# Redesigning a minibinder for a tetratricopeptide repeat protein

The target is a tetratricopeptide repeat protein from Intrasporangiaceae.

Target sequence: MVEWDEILEAVGEAQTAAHDITRDQLMALWQRTDHPAQRCVLAHFLADAQDSVDSEVEWDEAAWRAFGEVRDADLEPIGVPAAAGFAPSLHLNLGDGYARLGRVEDARRELALAREAVAALADDGYGAMILRGLDGLEARLDGGSVGQCPDLTT

Starting binder: NIFELIKNFEFFKFLLKEGDPKSLKDFIKYLKEKYGDDKYQEIFDEIEDILDENEDKDKLSEEVKEELYDKMSILFKRMFKEFFEEENQ

Predicted starting complex, target first:
Amino acid sequence: MVEWDEILEAVGEAQTAAHDITRDQLMALWQRTDHPAQRCVLAHFLADAQDSVDSEVEWDEAAWRAFGEVRDADLEPIGVPAAAGFAPSLHLNLGDGYARLGRVEDARRELALAREAVAALADDGYGAMILRGLDGLEARLDGGSVGQCPDLTT
Amino acid sequence: NIFELIKNFEFFKFLLKEGDPKSLKDFIKYLKEKYGDDKYQEIFDEIEDILDENEDKDKLSEEVKEELYDKMSILFKRMFKEFFEEENQ
């Protein structure tokens, strides 16, 4: 079992590192752990380090699959009070990815699930970012901008 | 907590990309309240001085964004190292 300190060190370094370095470091940890909460966290940050939408979605799906086995006690070592707090961001990430691929029905399903889960968001800047993201996804889906990816190249 | 610090740095980068000096100033005030310590005061003061100098602008220039990113990255790396070392001692 990989220690949480090792994962948090790598994720922290990833915040200021190039995507290819991040992918190499986090992938090495991903291959060493079977812990659902560790895999959920690693997959989320691996998705952020991808250079293609297809790869990003594959990792966001991996994060969601791992999340299905995460218990609240599994997250205590990293100071997250409840696993439910991850659900809005996981659904937003999937919804955003599906919309960028032109998979409208999948994106709308994820948006609805994210909206059902928003009560679990912390009242902080990260939570505000997620809420803004949900509003943006909804606007893109309602406005017919699906598959155009106007902000996805940055 | 280390994970919370990581999420706050992600939000900082999100706000920096938007480039609104008022939103950044509000967030830096929040960070000072949450992580404020005399040892970080000089870096926080430098970041606030830059934001104060640009408060009247609609959007930050890319040059100012790079300066803020560089200073905030130094602060983040210091906080991260100190939190991590404290847990391992």
């Amino acid at each position: 079992m990989v220690e949480w300190d090792e994962i948090l060190e790598a994720v922290g370094e990833a915040q200021t590192a190039a995507h290819d370095i991040t992918r190499d470091q986090l992938m090495a940890l991903w291959q060493r752990t079977d812990h659902p909460a560790q895999r959920c966290v690693l997959a989320h940050f691996l998705a952020d380090a991808q250079d293609s939408v297809d790869s990003e979605v594959e990792w966001d799906e991996a994060a969601w699959r791992a999340f299905g086995e995460v218990r609240d006690a599994d997250l205590e070592p990293i100071g997250v009070p409840a696993a439910a707090g991850f659900a809005p961001s996981l659904h937003l990430n999937l919804g955003d990815g599906y919309a960028r691929l032109g998979r409208v029905e999948d994106a709308r399903r994820e948006l609805a699930l994210a909206r059902e889960a928003v009560a679990a968001l912390a009242d902080d800047g990260y939570g505000a970012m997620i809420l803004r993201g949900l509003d943006g996804l909804e606007a893109r889906l309602d406005g017919g901008s699906v598959g155009q990816c106007p902000d996805l190249t940055t | 907590n280390i994970f919370e610090l990581i999420k706050n740095f992600e939000f900082f980068k999100f706000l920096l990309k938007e480039g609104d000096p008022k939103s950044l100033k509000d967030f830096i005030k929040y960070l000072k309240e949450k992580y404020g310590d005399d040892k970080y005061q000089e870096i926080f003061d430098e970041i606030e001085d830059i934001l104060d100098e640009n408060e009247d602008k609609d959007k930050l220039s890319e040059e100012v964004k790079e300066e803020l990113y560089d200073k905030m990255s130094i602060l983040f790396k210091r906080m991260f190292k100190e939190f991590f070392e404290e847990e391992n001692q």

Every structure and outcome here comes from a computational prediction of the interface, not from a measurement.

## Candidate 1: Phe9→His, Leu15→Thr

With Phe9→His and Leu15→Thr in its first helix, the binder ranks far worse than the starting design, which remains the reference. Binder Phe9 originally lies against target Gln15 and Thr16, while binder Leu15 only grazes target Arg132. Both replacements are smaller and more polar, so lost hydrophobic surface may be responsible. The variant cannot be placed reliably on the target, leaving its contacts unknown.

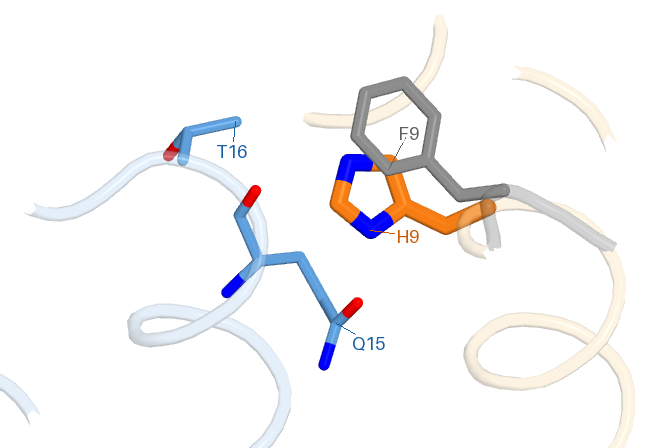
Phe9→His near target Gln15 and Thr16, with the variant overlaid on the earlier pose, the old side chain gray, the new one orange and target residues blue. Each close-up shows one of several predicted models, with close polar atoms joined by dashes; some don't hold up in repeat predictions, and the text doesn't count them.

## Candidate 2: Asp26→Glu

Asp26→Glu, in helix 2, comes out ahead in the prediction and becomes the reference. The substitution keeps the negative charge and adds one carbon of reach. Neither side chain contacts the target consistently, and binder Phe80 loses touch with target Leu8, so the contacts do not explain the gain.

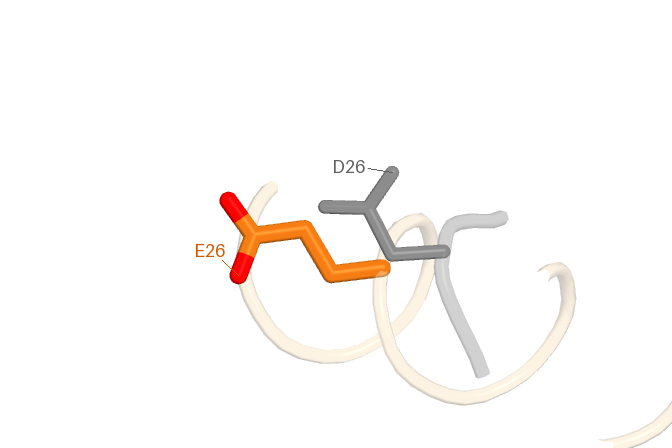
Asp26→Glu, with no target residue close enough to draw.

## Candidate 3: Lys13→Leu, Phe76→Leu

Pairing Lys13→Leu with Phe76→Leu sends computed binding sharply down. In helix 1, binder Lys13 hydrogen-bonds to both the backbone and side chain of target Gln15, which a leucine side chain cannot do. In helix 4, binder Leu76 still meets that glutamine but loses target Gly12. Binder Ile6 also parts from target Gln15, suggesting that the pair loosens this whole patch.

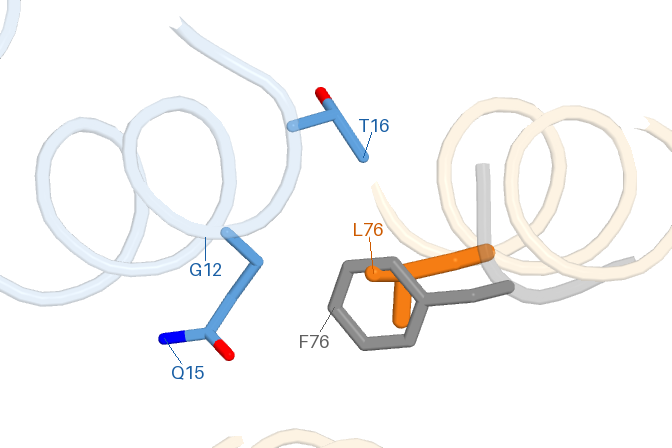
Phe76→Leu beside target Gly12, Gln15 and Thr16.

## Candidate 4: Glu10→Asn, Phe27→Ile

Glu10→Asn and Phe27→Ile together rank better, and both join Glu26 in the reference. Binder Glu10 hydrogen-bonds to target His44 but puts a negative charge beside target Asp48. Neutral asparagine, both a donor and an acceptor, bonds to target Gln15, His44 and Asp48 and rests against Phe45.

In helix 2, binder Ile27 reaches target Met129, where phenylalanine had no lasting contact, and binder Phe11 and Phe14 now meet target Leu92. Trading repulsion for hydrogen bonds is a plausible explanation, although neither substitution is tested alone.

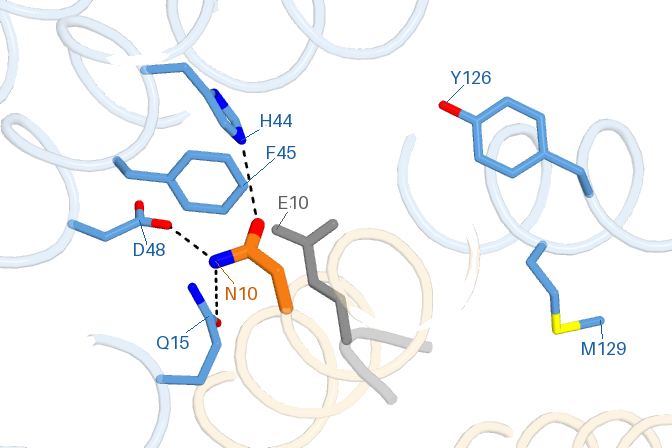
Glu10→Asn among target Gln15, His44, Phe45 and Asp48.

## Candidate 5: Lys17→Glu, Asp58→Ser, Lys59→Ile

The combination of Lys17→Glu, Asp58→Ser and Lys59→Ile is disfavored by the calculation. Replacing binder Lys17 removes a positive charge near target Arg100, but the glutamate finds no stable partner. The two loop positions do not engage the target before or after. Binder Tyr69 loses its hydrogen bond to the backbone of target Gln15, which may contribute.

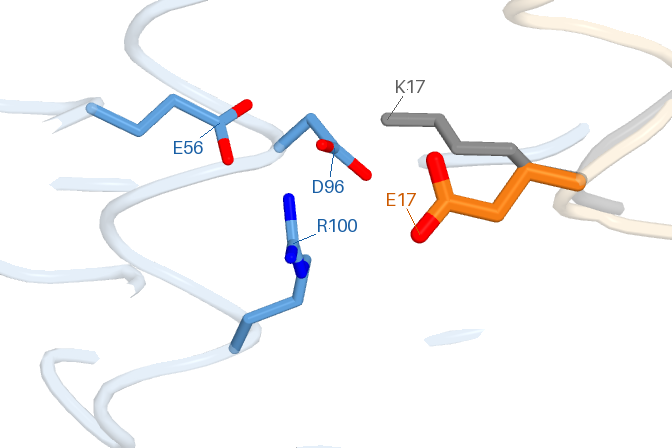
Lys17→Glu near target Glu56, Asp96 and Arg100.

## Candidate 6: Ile6→Leu, Phe14→Asn, Ile27→Met

Ile6→Leu, Phe14→Asn and Ile27→Met leave this candidate far behind the reference. Binder Ile6 fits against target Val11, Gly12, Gln15 and Phe45, whereas the differently branched leucine meets target Leu8 and Val11. The small, polar Asn14 gives up the ring's contacts with target Leu92 and Asp96. Binder Met27 keeps target Met129, but binder Phe11 exchanges target Leu92 and Ile130 for Tyr126. Poorer packing along helix 1 is the likely cost.

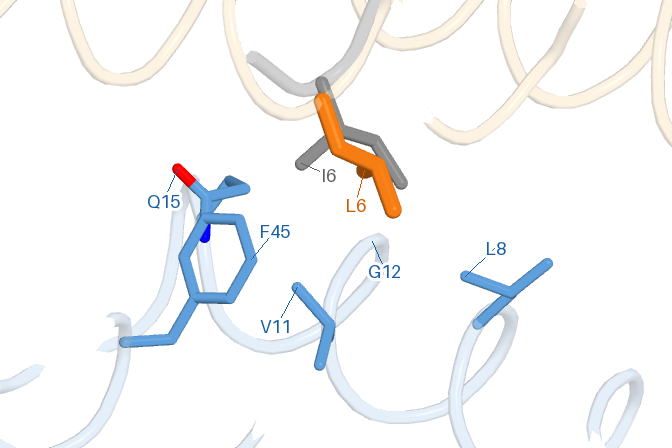
Ile6→Leu with target Leu8, Val11, Gly12, Gln15 and Phe45.

## Candidate 7: Glu26→Arg, Tyr69→Val, Phe80→Trp

Together, Glu26→Arg, Tyr69→Val and Phe80→Trp are predicted to be very damaging. In the current reference, binder Glu26 forms a salt bridge with target Arg132, and arginine replaces that attraction with neighboring positive charges. Binder Val69 lacks the hydroxyl that bonds to the backbone of target Gln15. These losses look more suspect than binder Trp80, which retains contact with target Glu9 and Gly12.

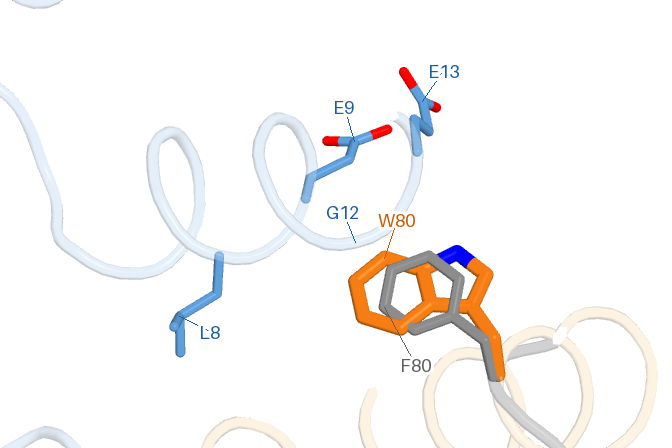
Phe80→Trp beside target Leu8, Glu9, Gly12 and Glu13.

## Candidate 8: Ile6→Val, Phe14→Trp, Glu26→Leu

With Ile6→Val, Phe14→Trp and Glu26→Leu, computed binding is about level, and the reference stays. Valine branches like isoleucine and keeps the same partners. Binder Trp14 holds target Leu92 and Asp96 and adds Gly133.

Binder Leu26 gives up the salt bridge but lies against target Ala128, Met129 and Arg132, while binder Asp20 pairs with that arginine instead. Binder Tyr30 gains target Asp123 and Tyr126, and binder Asn10 loses its bond to target His44. Gains and losses may cancel.

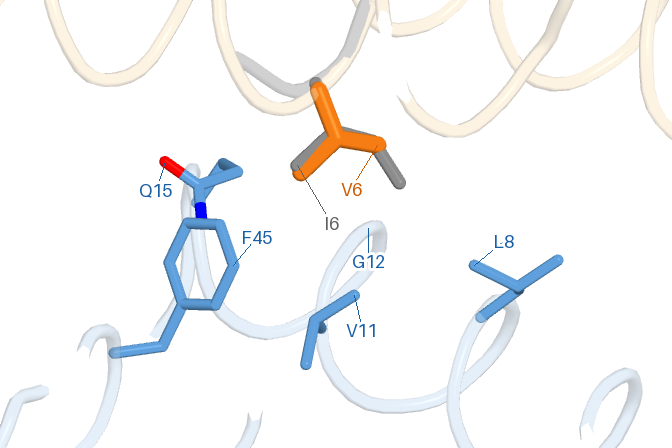
Ile6→Val with target Leu8, Val11, Gly12, Gln15 and Phe45.

## Candidate 9: Phe14→Ile

On its own, Phe14→Ile ranks worse. The binder's ring covers target Leu92 and Asp96, whereas isoleucine merely brushes target Asn93. The bond between binder Asn10 and target His44 also disappears. Hydrophobicity alone seems insufficient here, and the reach and flat face of a ring probably matter.

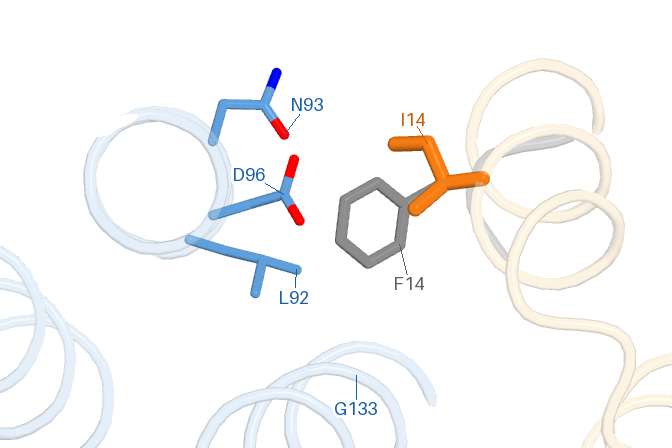
Phe14→Ile near target Leu92, Asn93, Asp96 and Gly133.

## Candidate 10: Phe84→Tyr

Phe84→Tyr, in helix 4, is predicted to be tolerated, ranking alongside the reference without replacing it. The ring stays against target Glu9, and the new hydroxyl bonds to that residue's backbone. Binder Asn10 meanwhile loses its bond to target His44. An added hydrogen bond often buys little, since its partners must first give up bonds to water.

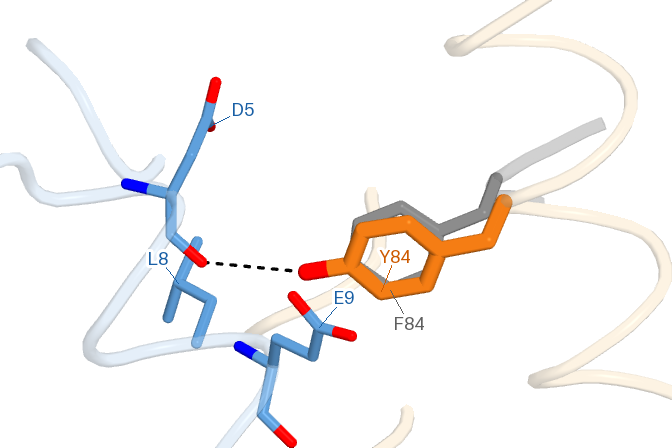
Phe84→Tyr beside target Asp5, Leu8 and Glu9.

## Candidate 11: Asp58→Phe, Phe76→Met

Asp58→Phe with Phe76→Met comes out behind in the prediction. Binder position 58 remains a loop residue without a regular target partner. Binder Met76 keeps target Gly12 and Gln15 and adds Thr16, so lost contacts do not explain the result. A rigid ring may cover the surface at glycine better than a flexible chain, or the loop substitution may carry its own cost.

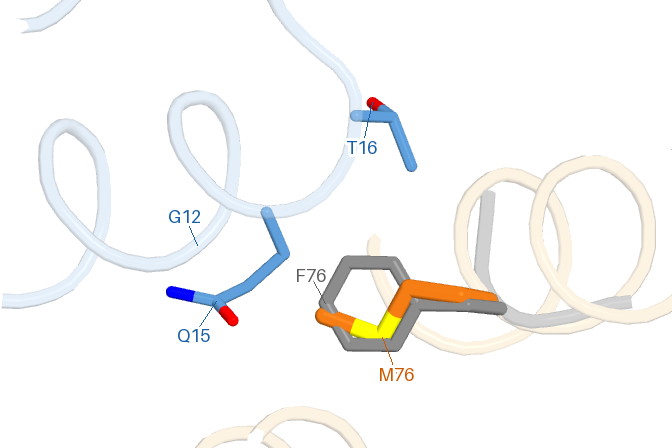
Phe76→Met beside target Gly12, Gln15 and Thr16.

## Candidate 12: Lys7→Met, Phe76→Leu

When Lys7→Met accompanies Phe76→Leu, computed binding goes down. Binder Lys7 rests against target Tyr126, while methionine instead meets target His44, Phe45 and Phe86, and binder Asn10 loses its bond to that histidine. Binder Leu76 again misses target Gly12. This fits a preference for phenylalanine at 76, although that position has not been changed alone.

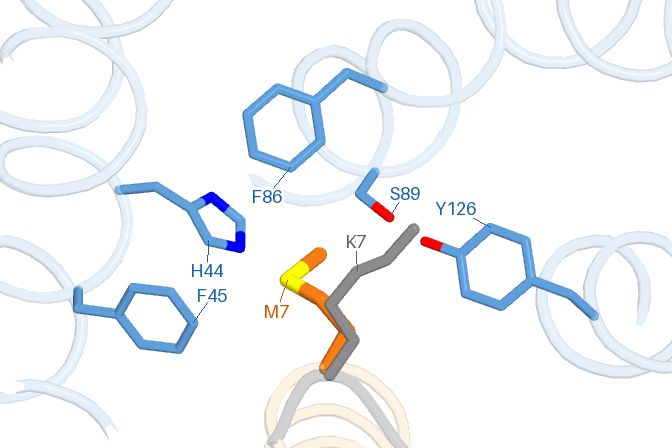
Lys7→Met among target His44, Phe45, Phe86, Ser89 and Tyr126.

## Candidate 13: Glu26→Tyr, Lys59→His, Phe84→Tyr

Glu26→Tyr, Lys59→His and Phe84→Tyr make little difference to the ranking and are not kept. Like leucine earlier, binder Tyr26 spreads over target Ala128, Met129 and Arg132, suggesting that packing can substitute for the salt bridge. Binder His59 has no consistent target partner, and binder Tyr84 touches target Glu9, this time without a hydrogen bond.

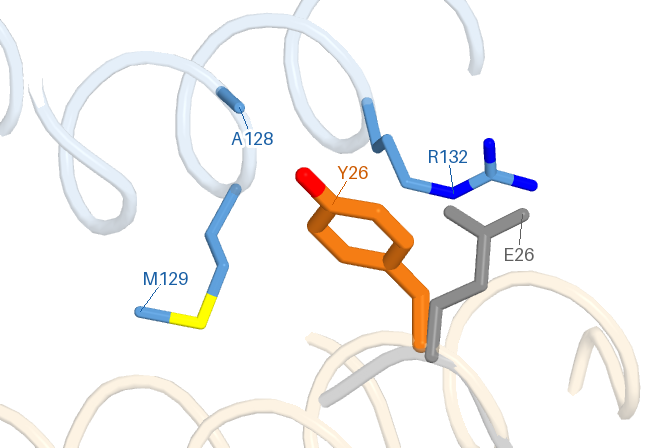
Glu26→Tyr near target Ala128, Met129 and Arg132.

## Candidate 14: Phe9→Tyr

Phe9→Tyr ranks about the same, leaving the reference unchanged. The ring keeps target Gln15 but loses Thr16, and binder Tyr69 no longer bonds to the glutamine's backbone. Neither loss shows in the outcome, perhaps because a large ring against target Gln15 is the main requirement here.

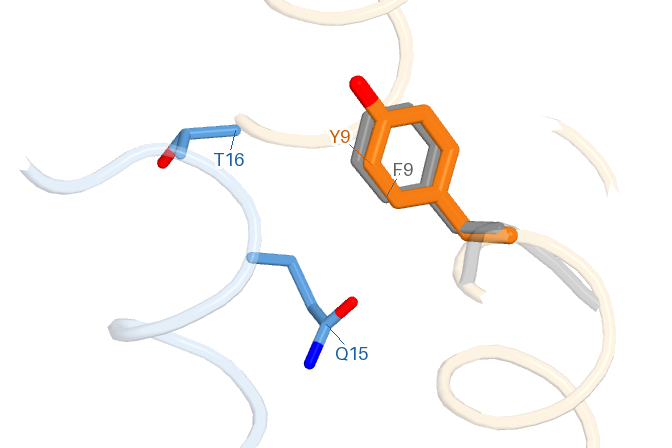
Phe9→Tyr beside target Gln15 and Thr16.

## Candidate 15: Asn8→Asp, Phe14→Tyr, Phe84→Trp

The set of Asn8→Asp, Phe14→Tyr and Phe84→Trp is favored by the calculation, and all three enter the reference. Binder Tyr14 preserves the ring contacts with target Leu92 and Asp96 and adds a hydrogen bond to target Arg140. The larger Trp84 spans target Asp5 and Leu8 as well as Glu9.

Binder residue 8 only skims target Tyr126 in either form, while binder Tyr30 now settles against it. The two new rings are plausible sources of the gain, but their effects cannot be separated.

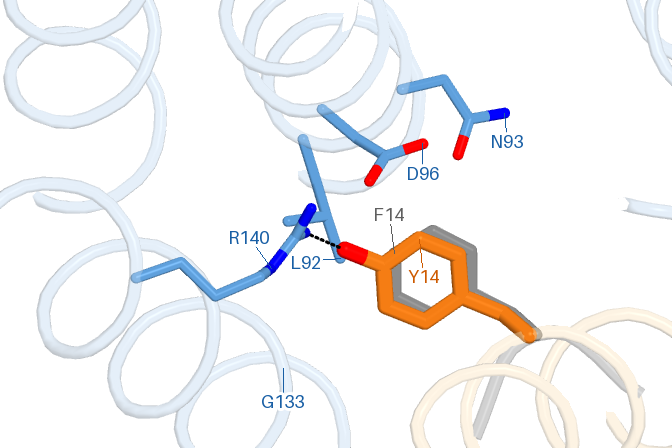
Phe14→Tyr among target Leu92, Asn93, Asp96, Gly133 and Arg140.

## Candidate 16: Lys17→Arg, Glu18→Gln

Lys17→Arg and Glu18→Gln leave computed binding essentially unchanged and are not carried forward. Binder Arg17 forms salt bridges with target Glu56 and Asp96, though it remains near the positive target Arg100. Binder Gln18 turns a salt bridge with target Arg140 into a hydrogen bond, and binder Tyr14 loses its bond to the same arginine. The changes appear to offset each other.

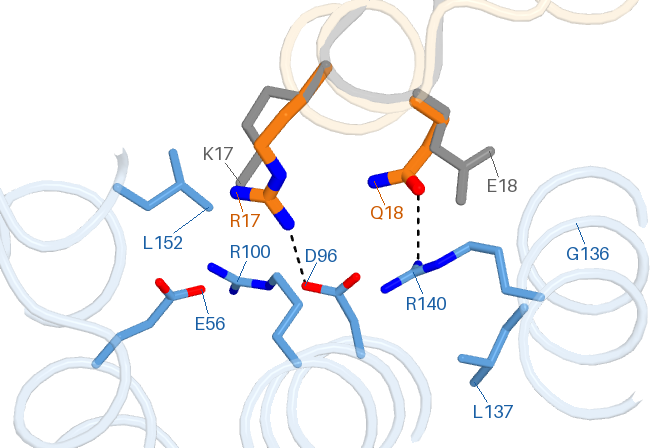
Lys17→Arg and Glu18→Gln near target Glu56, Asp96, Arg100 and Arg140.

## What this target wants from a binder

Candidate 15 is the best design overall and ranks far better than the start. It carries Asn8→Asp, Glu10→Asn, Phe14→Tyr, Asp26→Glu, Phe27→Ile and Phe84→Trp.

Final binder: NIFELIKDFNFFKYLLKEGDPKSLKEIIKYLKEKYGDDKYQEIFDEIEDILDENEDKDKLSEEVKEELYDKMSILFKRMFKEFWEEENQ

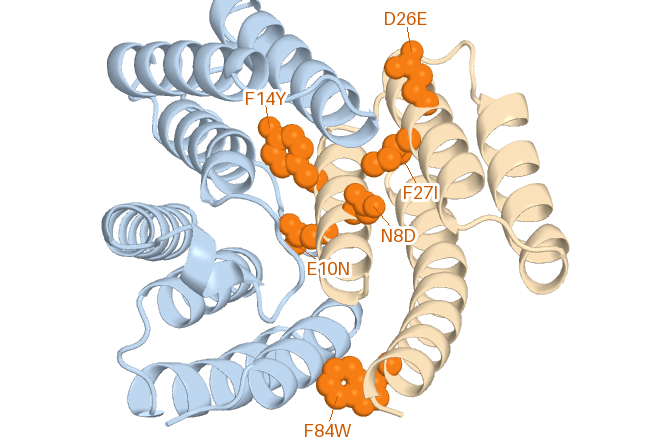
The final complex, with the target pale blue, the binder pale orange and side chains that differ from the start as orange spheres.

The predictions favor a hydrophobic face on binder helix 1, built from Phe3, Phe11, a β-branched residue at 6 and large aromatic rings at 9 and 14. Within that face, they favor neutral Asn10 beside target His44 and Asp48, and Lys13 bonding to target Gln15. On binder helix 4, Tyr69 bonds to the same glutamine, while rings at 76, 80 and 84 cover the target helix from Asp5 to Gln15.

Binder Ile27 and Tyr30 supply hydrophobic surface for target Met129, and binder Glu18 and Glu26 pair with target Arg140 and Arg132, respectively. Leucine or tyrosine also appears acceptable at 26.

The calculation disfavors designs that lose the ring at binder position 14 or 76, drop Lys13's hydrogen bonds, carry leucine at 6, make 9 and 15 polar together, or set like charges beside target Asp48 or Arg132. Of these, only the ring at 14 is tested in isolation, so the rest are inferences from combined substitutions.